Designing a nanobody against an MmcQ/YjbR family DNA-binding protein

An acidic protein surface is costly to cover. Its carboxylates are well solvated, and a binder that displaces their water must offer charges or hydrogen bonds in return, while also fitting the nonpolar groups between them. The site considered here, a largely helical patch on a bacterial MmcQ/YjbR family DNA-binding protein, poses this problem to a 123-residue nanobody.

Target sequence: MTADDFRDLLLDFEGVVEGAHMGHPDFRLQGRIFASLMADGLRANVKLAPEEQAAFVDEAPVTFTPAAGAWGRQGWTAIQLPAAKDSAVRGACVLAWQAALAAPPRKPPRRRTSSARR

Starting nanobody sequence: QVQLQESGGGLVQAGGSLRLTCALSERVSDTYRLGWFRQPPGKEREFVASLNLKFGITHYTDSVKGRFTISRDNAENTLYLQMNSLKTEDTAVYYCAANPNPRGKGIEDFVYWGQGTQVTVSS

Predicted complex (target, then binder):
Amino acid sequence: MTADDFRDLLLDFEGVVEGAHMGHPDFRLQGRIFASLMADGLRANVKLAPEEQAAFVDEAPVTFTPAAGAWGRQGWTAIQLPAAKDSAVRGACVLAWQAALAAPPRKPPRRRTSSARR
Amino acid sequence: QVQLQESGGGLVQAGGSLRLTCALSERVSDTYRLGWFRQPPGKEREFVASLNLKFGITHYTDSVKGRFTISRDNAENTLYLQMNSLKTEDTAVYYCAANPNPRGKGIEDFVYWGQGTQVTVSS
């Protein structure tokens, strides 16, 4: 998967907006960052529930690795995009998005009436 | 250019179910977004559901979440809308639509349209 494909995938989820942190993209739901791209365009990060992180790391340890220290224990997971199967990245992103939905928002964004209202 | 044709509309009692079918005249690239829209009597056409073909991600308007399911056949020329627990407010002409640009999710972004199929939900 390319960095552009990863970006397009994340932005397809409901409520996801792109931000930037230290010069590289991040992806936010209700003000919370749950995914990002590294500046090299080859690595991505997603926040998974720890049991889901373990499953991805066990299945594909070259592709999915926990972040260092406390970040990894919280579920932050690095993805090597060139080595990754698109289905595996999509699966990880669905789960990361679902986990972000379940978390209470840190600072709610300004809400519109339903995004489907037209 | 792709042509779309809806079928499966009709009259149904509230609480009932219908399955709409959209036949596409040809296989489309996985960069397409497919969707269902509806026009209630006297109202503007509104979004119902969409499917990103590349990623398989679905979106639904709030009023149909948990009741309607968008899907496609593995043959990739047929789009479905399964409508369960139908309500009188679901009465509308239903349109299938296609957008060759998957980033465009709104009605103004969809390029190819079917002719529509009437769904009438009686109390």

Numbering runs sequentially along each chain and follows no antibody scheme. All structures and binding changes described here are computed predictions, not observations.

The target presents the acidic residues D5, D8, D12, E14 and D86, alongside M1, L9, L11, F13 and R90. The starting binder approaches with R33 from CDR1, residues 52 to 59 from CDR2, R103 and K105 from CDR3, and K65 from the framework. Each variant is made from the working design, the best so far, and is compared with it.

1. From what the model says, I57->V likely diminishes binding greatly. The binder's I57, in CDR2, rests against the target's D12 and F13, whereas the variant cannot be placed reliably on the target. Valine is just one methylene group smaller, and the contacts do not explain so large an effect. The starting sequence remains the working design.

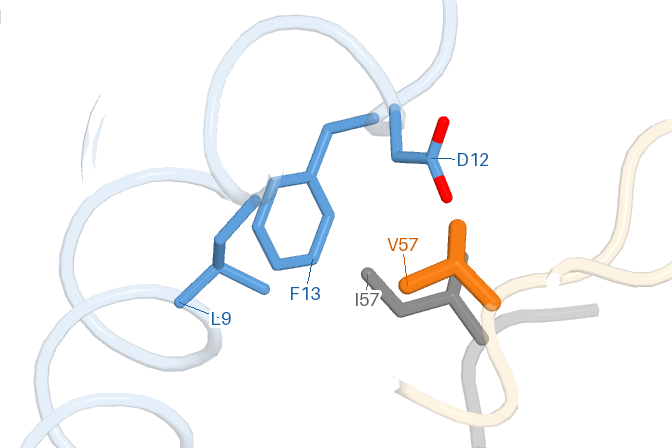
I57->V beside the target's L9, D12 and F13, with the old side chain in gray, the new one in orange and target residues in blue. Here and below, any dashes link polar atoms that lie close in one sampled model; only those that persist from model to model count as bonds in the text.

2. Carrying R33->K, the binder is predicted to bind far worse than the working design. R33 forms a salt bridge with the target's D12, and with lysine no dependable complex emerges. Since the charge is conserved, arginine's reach and its flat guanidinium group, which can engage both carboxylate oxygens, probably matter. R33 stays.

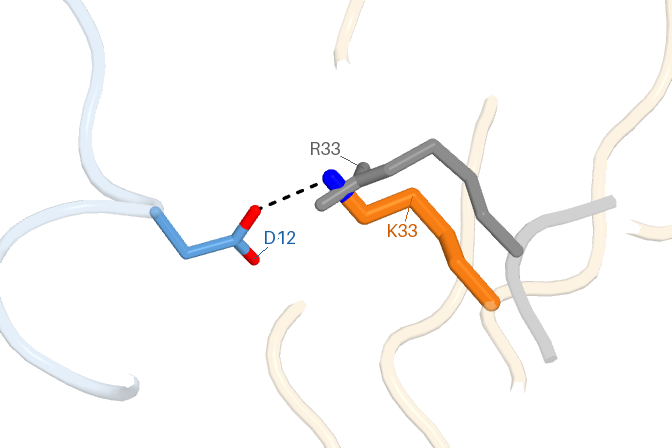
R33->K beside the target's D12.

3. With N52->E, I57->R and E108->W together, the predicted advantage lies heavily with the working design. The binder's N52 hydrogen-bonds to the target's D12, I57 lies against D12 and F13, and E108 in CDR3 makes no lasting contact. The variant's position is uncertain. A glutamate next to D12 could repel it, but no single substitution can be blamed, and none is kept.

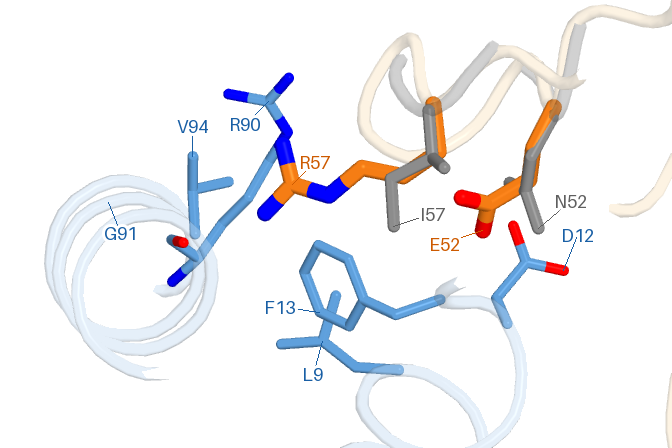
N52->E and I57->R overlaid on the earlier design's pose, near the target's L9, D12, F13 and R90.

4. The modelled grip of the K105->E variant on the target loosens sharply. The binder's K105 lies against the target's D12, pairs with its charge and hydrogen-bonds to its backbone. Glutamate leaves no credible binding arrangement, plausibly because it brings a negative charge up to another. Lysine is retained.

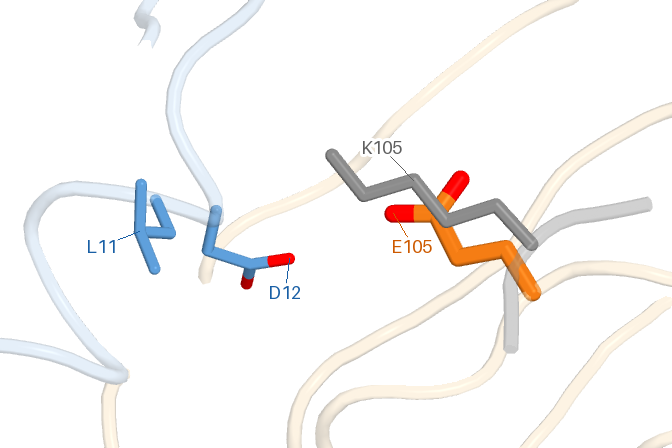
K105->E beside the target's L11 and D12.

5. The F55->Q variant is expected to show much weaker binding than the working design. The ring of the binder's F55 sits against the target's D8, L9 and R90, but the model cannot settle the glutamine variant on the site. A flexible polar amide is probably a poor replacement for a broad nonpolar face over leucine. F55 stays.

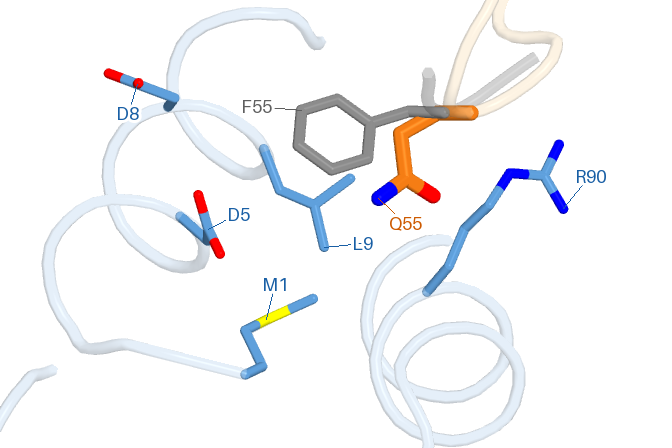
F55->Q overlaid on the earlier design's pose, among the target's M1, D5, D8, L9 and R90.

6. The model indicates that F55->Y, I57->E and K105->Y together likely diminish binding severely. All three binder positions touch the target beforehand, and afterwards no placement is trustworthy. Adding a negative charge and removing a positive one near the target's D12 may be costly, although the separate effects are unknown. The set is discarded.

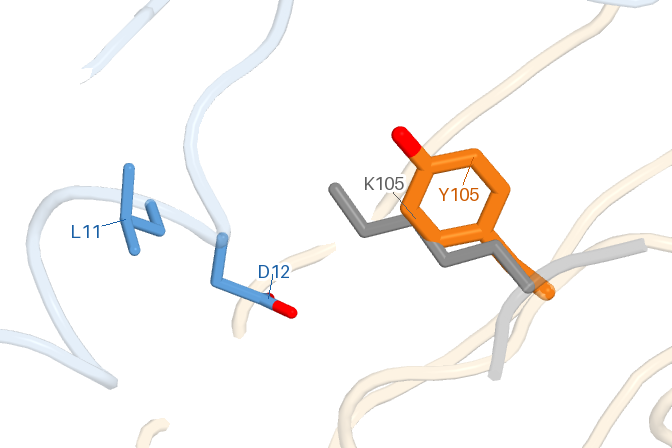
K105->Y overlaid on the earlier design's pose, beside the target's L11 and D12.

7. Carrying K54->R, the binder is expected to bind better than the working design. Lysine at this CDR2 position forms a salt bridge with the target's D5 alone. Arginine lies against D5 and pairs with both D5 and D86, so its broader charged group seems to suit the two acids. The binder's F55 gains contact with M1 and D86 while leaving D8, N52 sits less closely against D12, and H59 loses touch with E14. This variant becomes the working design.

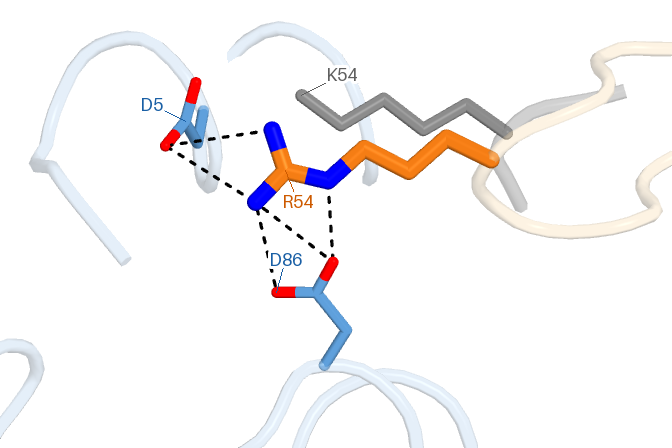
K54->R with the target's D5 and D86.

8. When I57->Y is set against the working design, predicted binding strongly favors the working design. Isoleucine's contacts with the target's D12 and F13 give way to an unresolved complex. The large phenolic ring may not fit the space available, and the substitution is dropped.

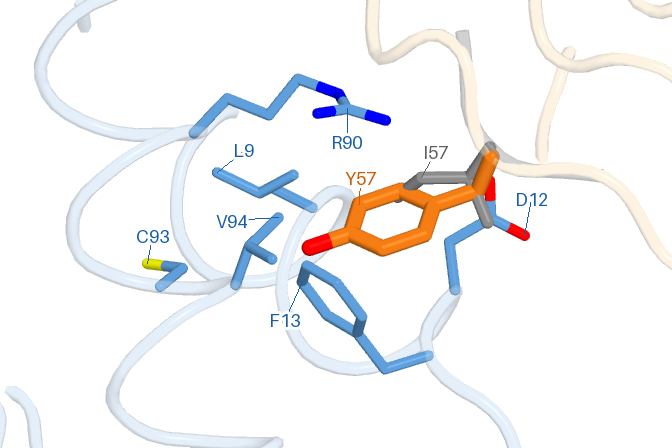
I57->Y overlaid on the earlier design's pose, near the target's L9, D12, F13 and R90.

9. The computed grip of the R33->W variant slackens greatly. The binder gives up arginine's salt bridge with the target's D12 and finds no convincing orientation. Neither lysine's charge nor tryptophan's flat ring replaces arginine, which suggests that this position needs both charge and shape. R33 is kept.

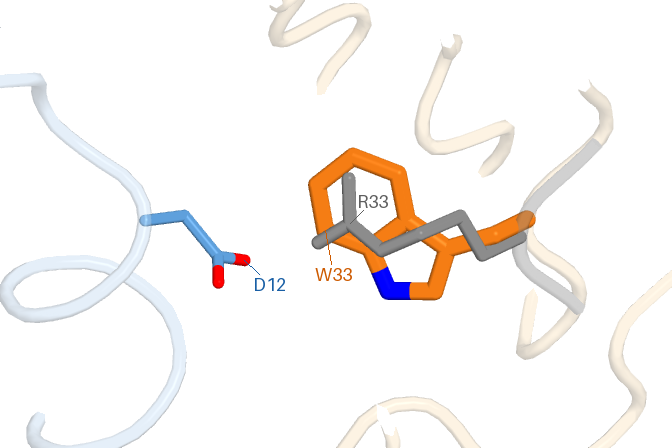
R33->W beside the target's D12.

10. The G56->S variant is expected to bind on par with the working design. Glycine and serine at this CDR2 position both merely graze the target's R90. The binder's F55 gains packing against R90, while its R103 comes near the like-charged R7 of the target. A small side chain appears to be tolerated without net benefit, so glycine remains.

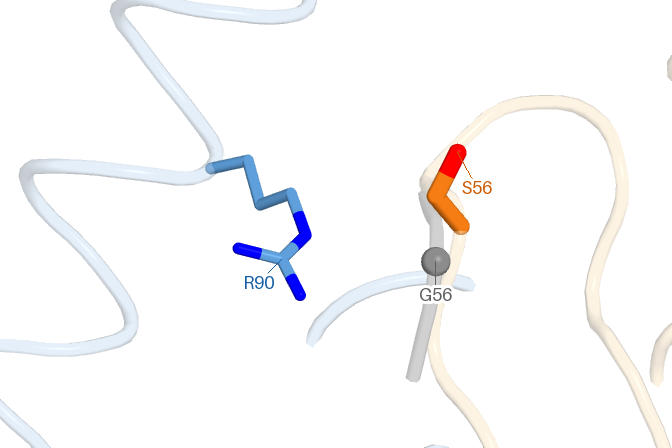
G56->S beside the target's R90.

11. According to the model, G56->N, I57->S and H59->N together likely weaken binding a great deal. In the working design, the binder's G56 brushes the target's R90, I57 meets D12 and F13, and H59 hydrogen-bonds to both the backbone and side chain of D12. The variant has no well-defined bound position. Lost nonpolar surface and disturbed hydrogen bonds are both possible causes, and nothing is carried forward.

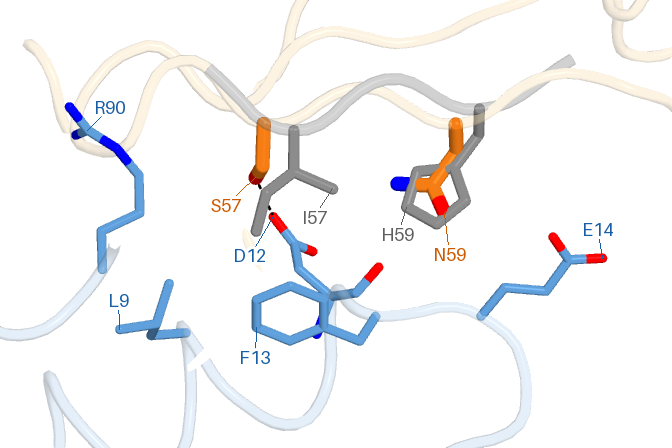
I57->S and H59->N near the target's L9, D12, F13, E14 and R90.

12. Carrying N52->K, G56->F and I57->Y, the binder is predicted to bind much more weakly than the working design. The substitutions remove the asparagine that hydrogen-bonds to the target's D12 and add bulk near F13 and R90, and the model cannot place the result reliably. I57->Y is already damaging alone, so little can be inferred about the other two. All are dropped.

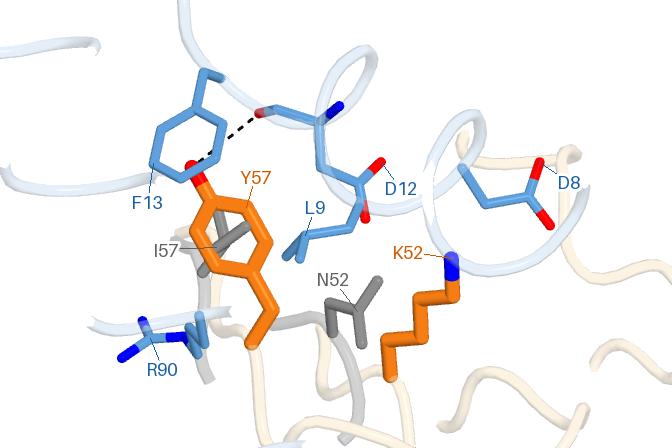
N52->K and I57->Y near the target's D8, L9, D12, F13 and R90.

13. For R33->S, F55->Y and H59->F combined, the working design holds a large predicted advantage. The binder's R33 and H59 both bond to the target's D12, while F55 touches M1, L9 and D86 and makes a backbone hydrogen bond with R90. No reliable complex forms with the variant. Removing two partners of D12 is a plausible cause, which leaves the effect of tyrosine at 55 unknown. The working design is unchanged.

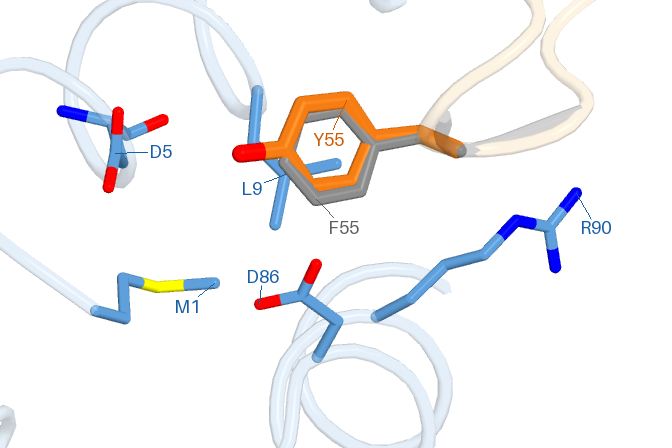
F55->Y overlaid on the earlier design's pose, among the target's M1, D5, L9, D86 and R90.

14. With T31->R, I57->V and N101->D, the binder's predicted grip tightens. T31 in CDR1 has no stable contact, but R31 forms a salt bridge with the target's D5. V57 meets D12 and F13 as isoleucine does, and position 101 in CDR3 has no steady partner before or after. The binder's F55 also gains contact with D5, and K105 a hydrogen bond to the backbone of D12. The new salt bridge may contribute, but no variant isolates it. Valine's result, so unlike that of variant 1, suggests that its effect depends on the surrounding sequence. All three substitutions enter the working design.

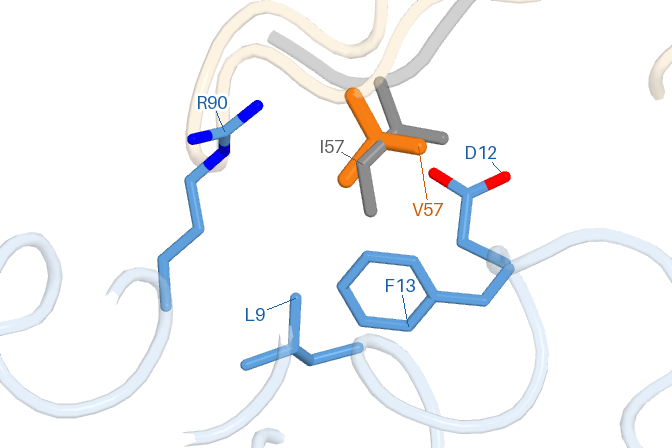
I57->V near the target's L9, D12, F13 and R90.

15. The R54->Q variant is predicted to show weaker binding than the working design. Arginine lies against the target's D5 and D86 and forms salt bridges with both, whereas glutamine offers only a hydrogen bond to D5. The binder's F55 trades contact with D86 for D8, and H59 loses its bond to the D12 side chain. Together with variant 7, this suggests that the site rewards a positive group spanning both acids. R54 stays.

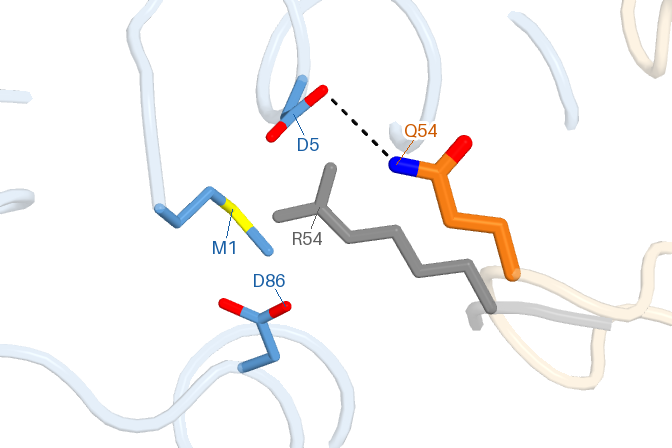
R54->Q near the target's M1, D5 and D86.

16. From what the model says, P102->Y likely enhances binding. Proline at this CDR3 position makes no persistent contact. Tyrosine lies against the target's D8 and hydrogen-bonds to it, probably a useful way to cover a carboxylate while supplying a polar partner. The binder's N52 regains close contact with D12, and F55 with D8. In exchange, R54 lies less snugly on D5, F55 leaves D86, and K105 loses its salt bridge with D12. The substitution is adopted.

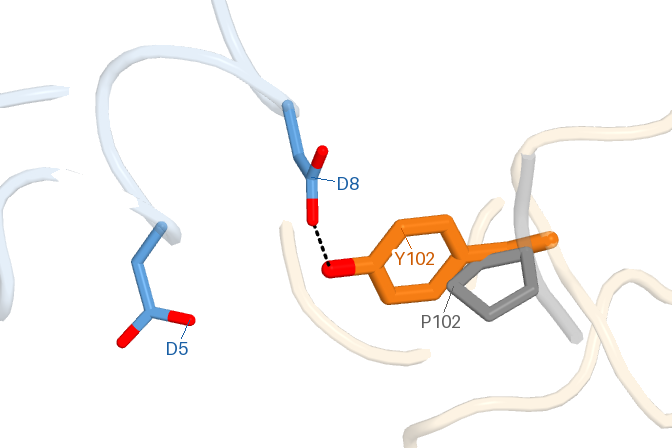
P102->Y near the target's D5 and D8.

The best design overall is variant 16, which carries T31->R, K54->R, I57->V, N101->D and P102->Y. It is predicted to bind far better than the starting nanobody, although confidence in its modelled interface is only moderate.

Final nanobody sequence: QVQLQESGGGLVQAGGSLRLTCALSERVSDRYRLGWFRQPPGKEREFVASLNLRFGVTHYTDSVKGRFTISRDNAENTLYLQMNSLKTEDTAVYYCAANPDYRGKGIEDFVYWGQGTQVTVSS

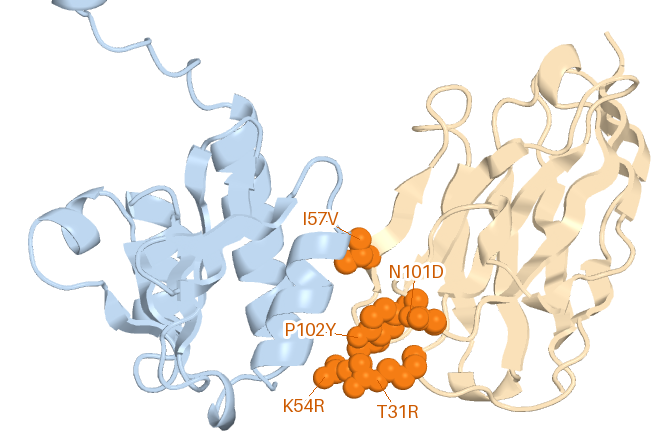
The whole final complex, with the target in pale blue, the binder in pale orange and the side chains that differ from the start as orange spheres.

For this target, the predictions favor a binder that gives the aspartates well-matched partners. The target's D12 is the hub, held by a salt bridge from the binder's R33 and by hydrogen bonds from N52 and H59, while K105 bonds to the backbone of L11 and D12. Arginine at 54 pairs with D5 and D86 and is preferred to lysine or glutamine. Arginine at 31 also reaches D5, though its individual worth is untested, and tyrosine at 102 covers and hydrogen-bonds to D8.

Among these polar contacts, the predictions favor phenylalanine at binder position 55 over the target's M1 and L9, a small residue at 56 beside R90, and a compact aliphatic side chain at 57 against F13, with valine suitable only in some backgrounds. They disfavor replacing R33, even with lysine, placing a negative charge at 105, exchanging the ring at 55 for a polar amide, and putting a bulky tyrosine at 57.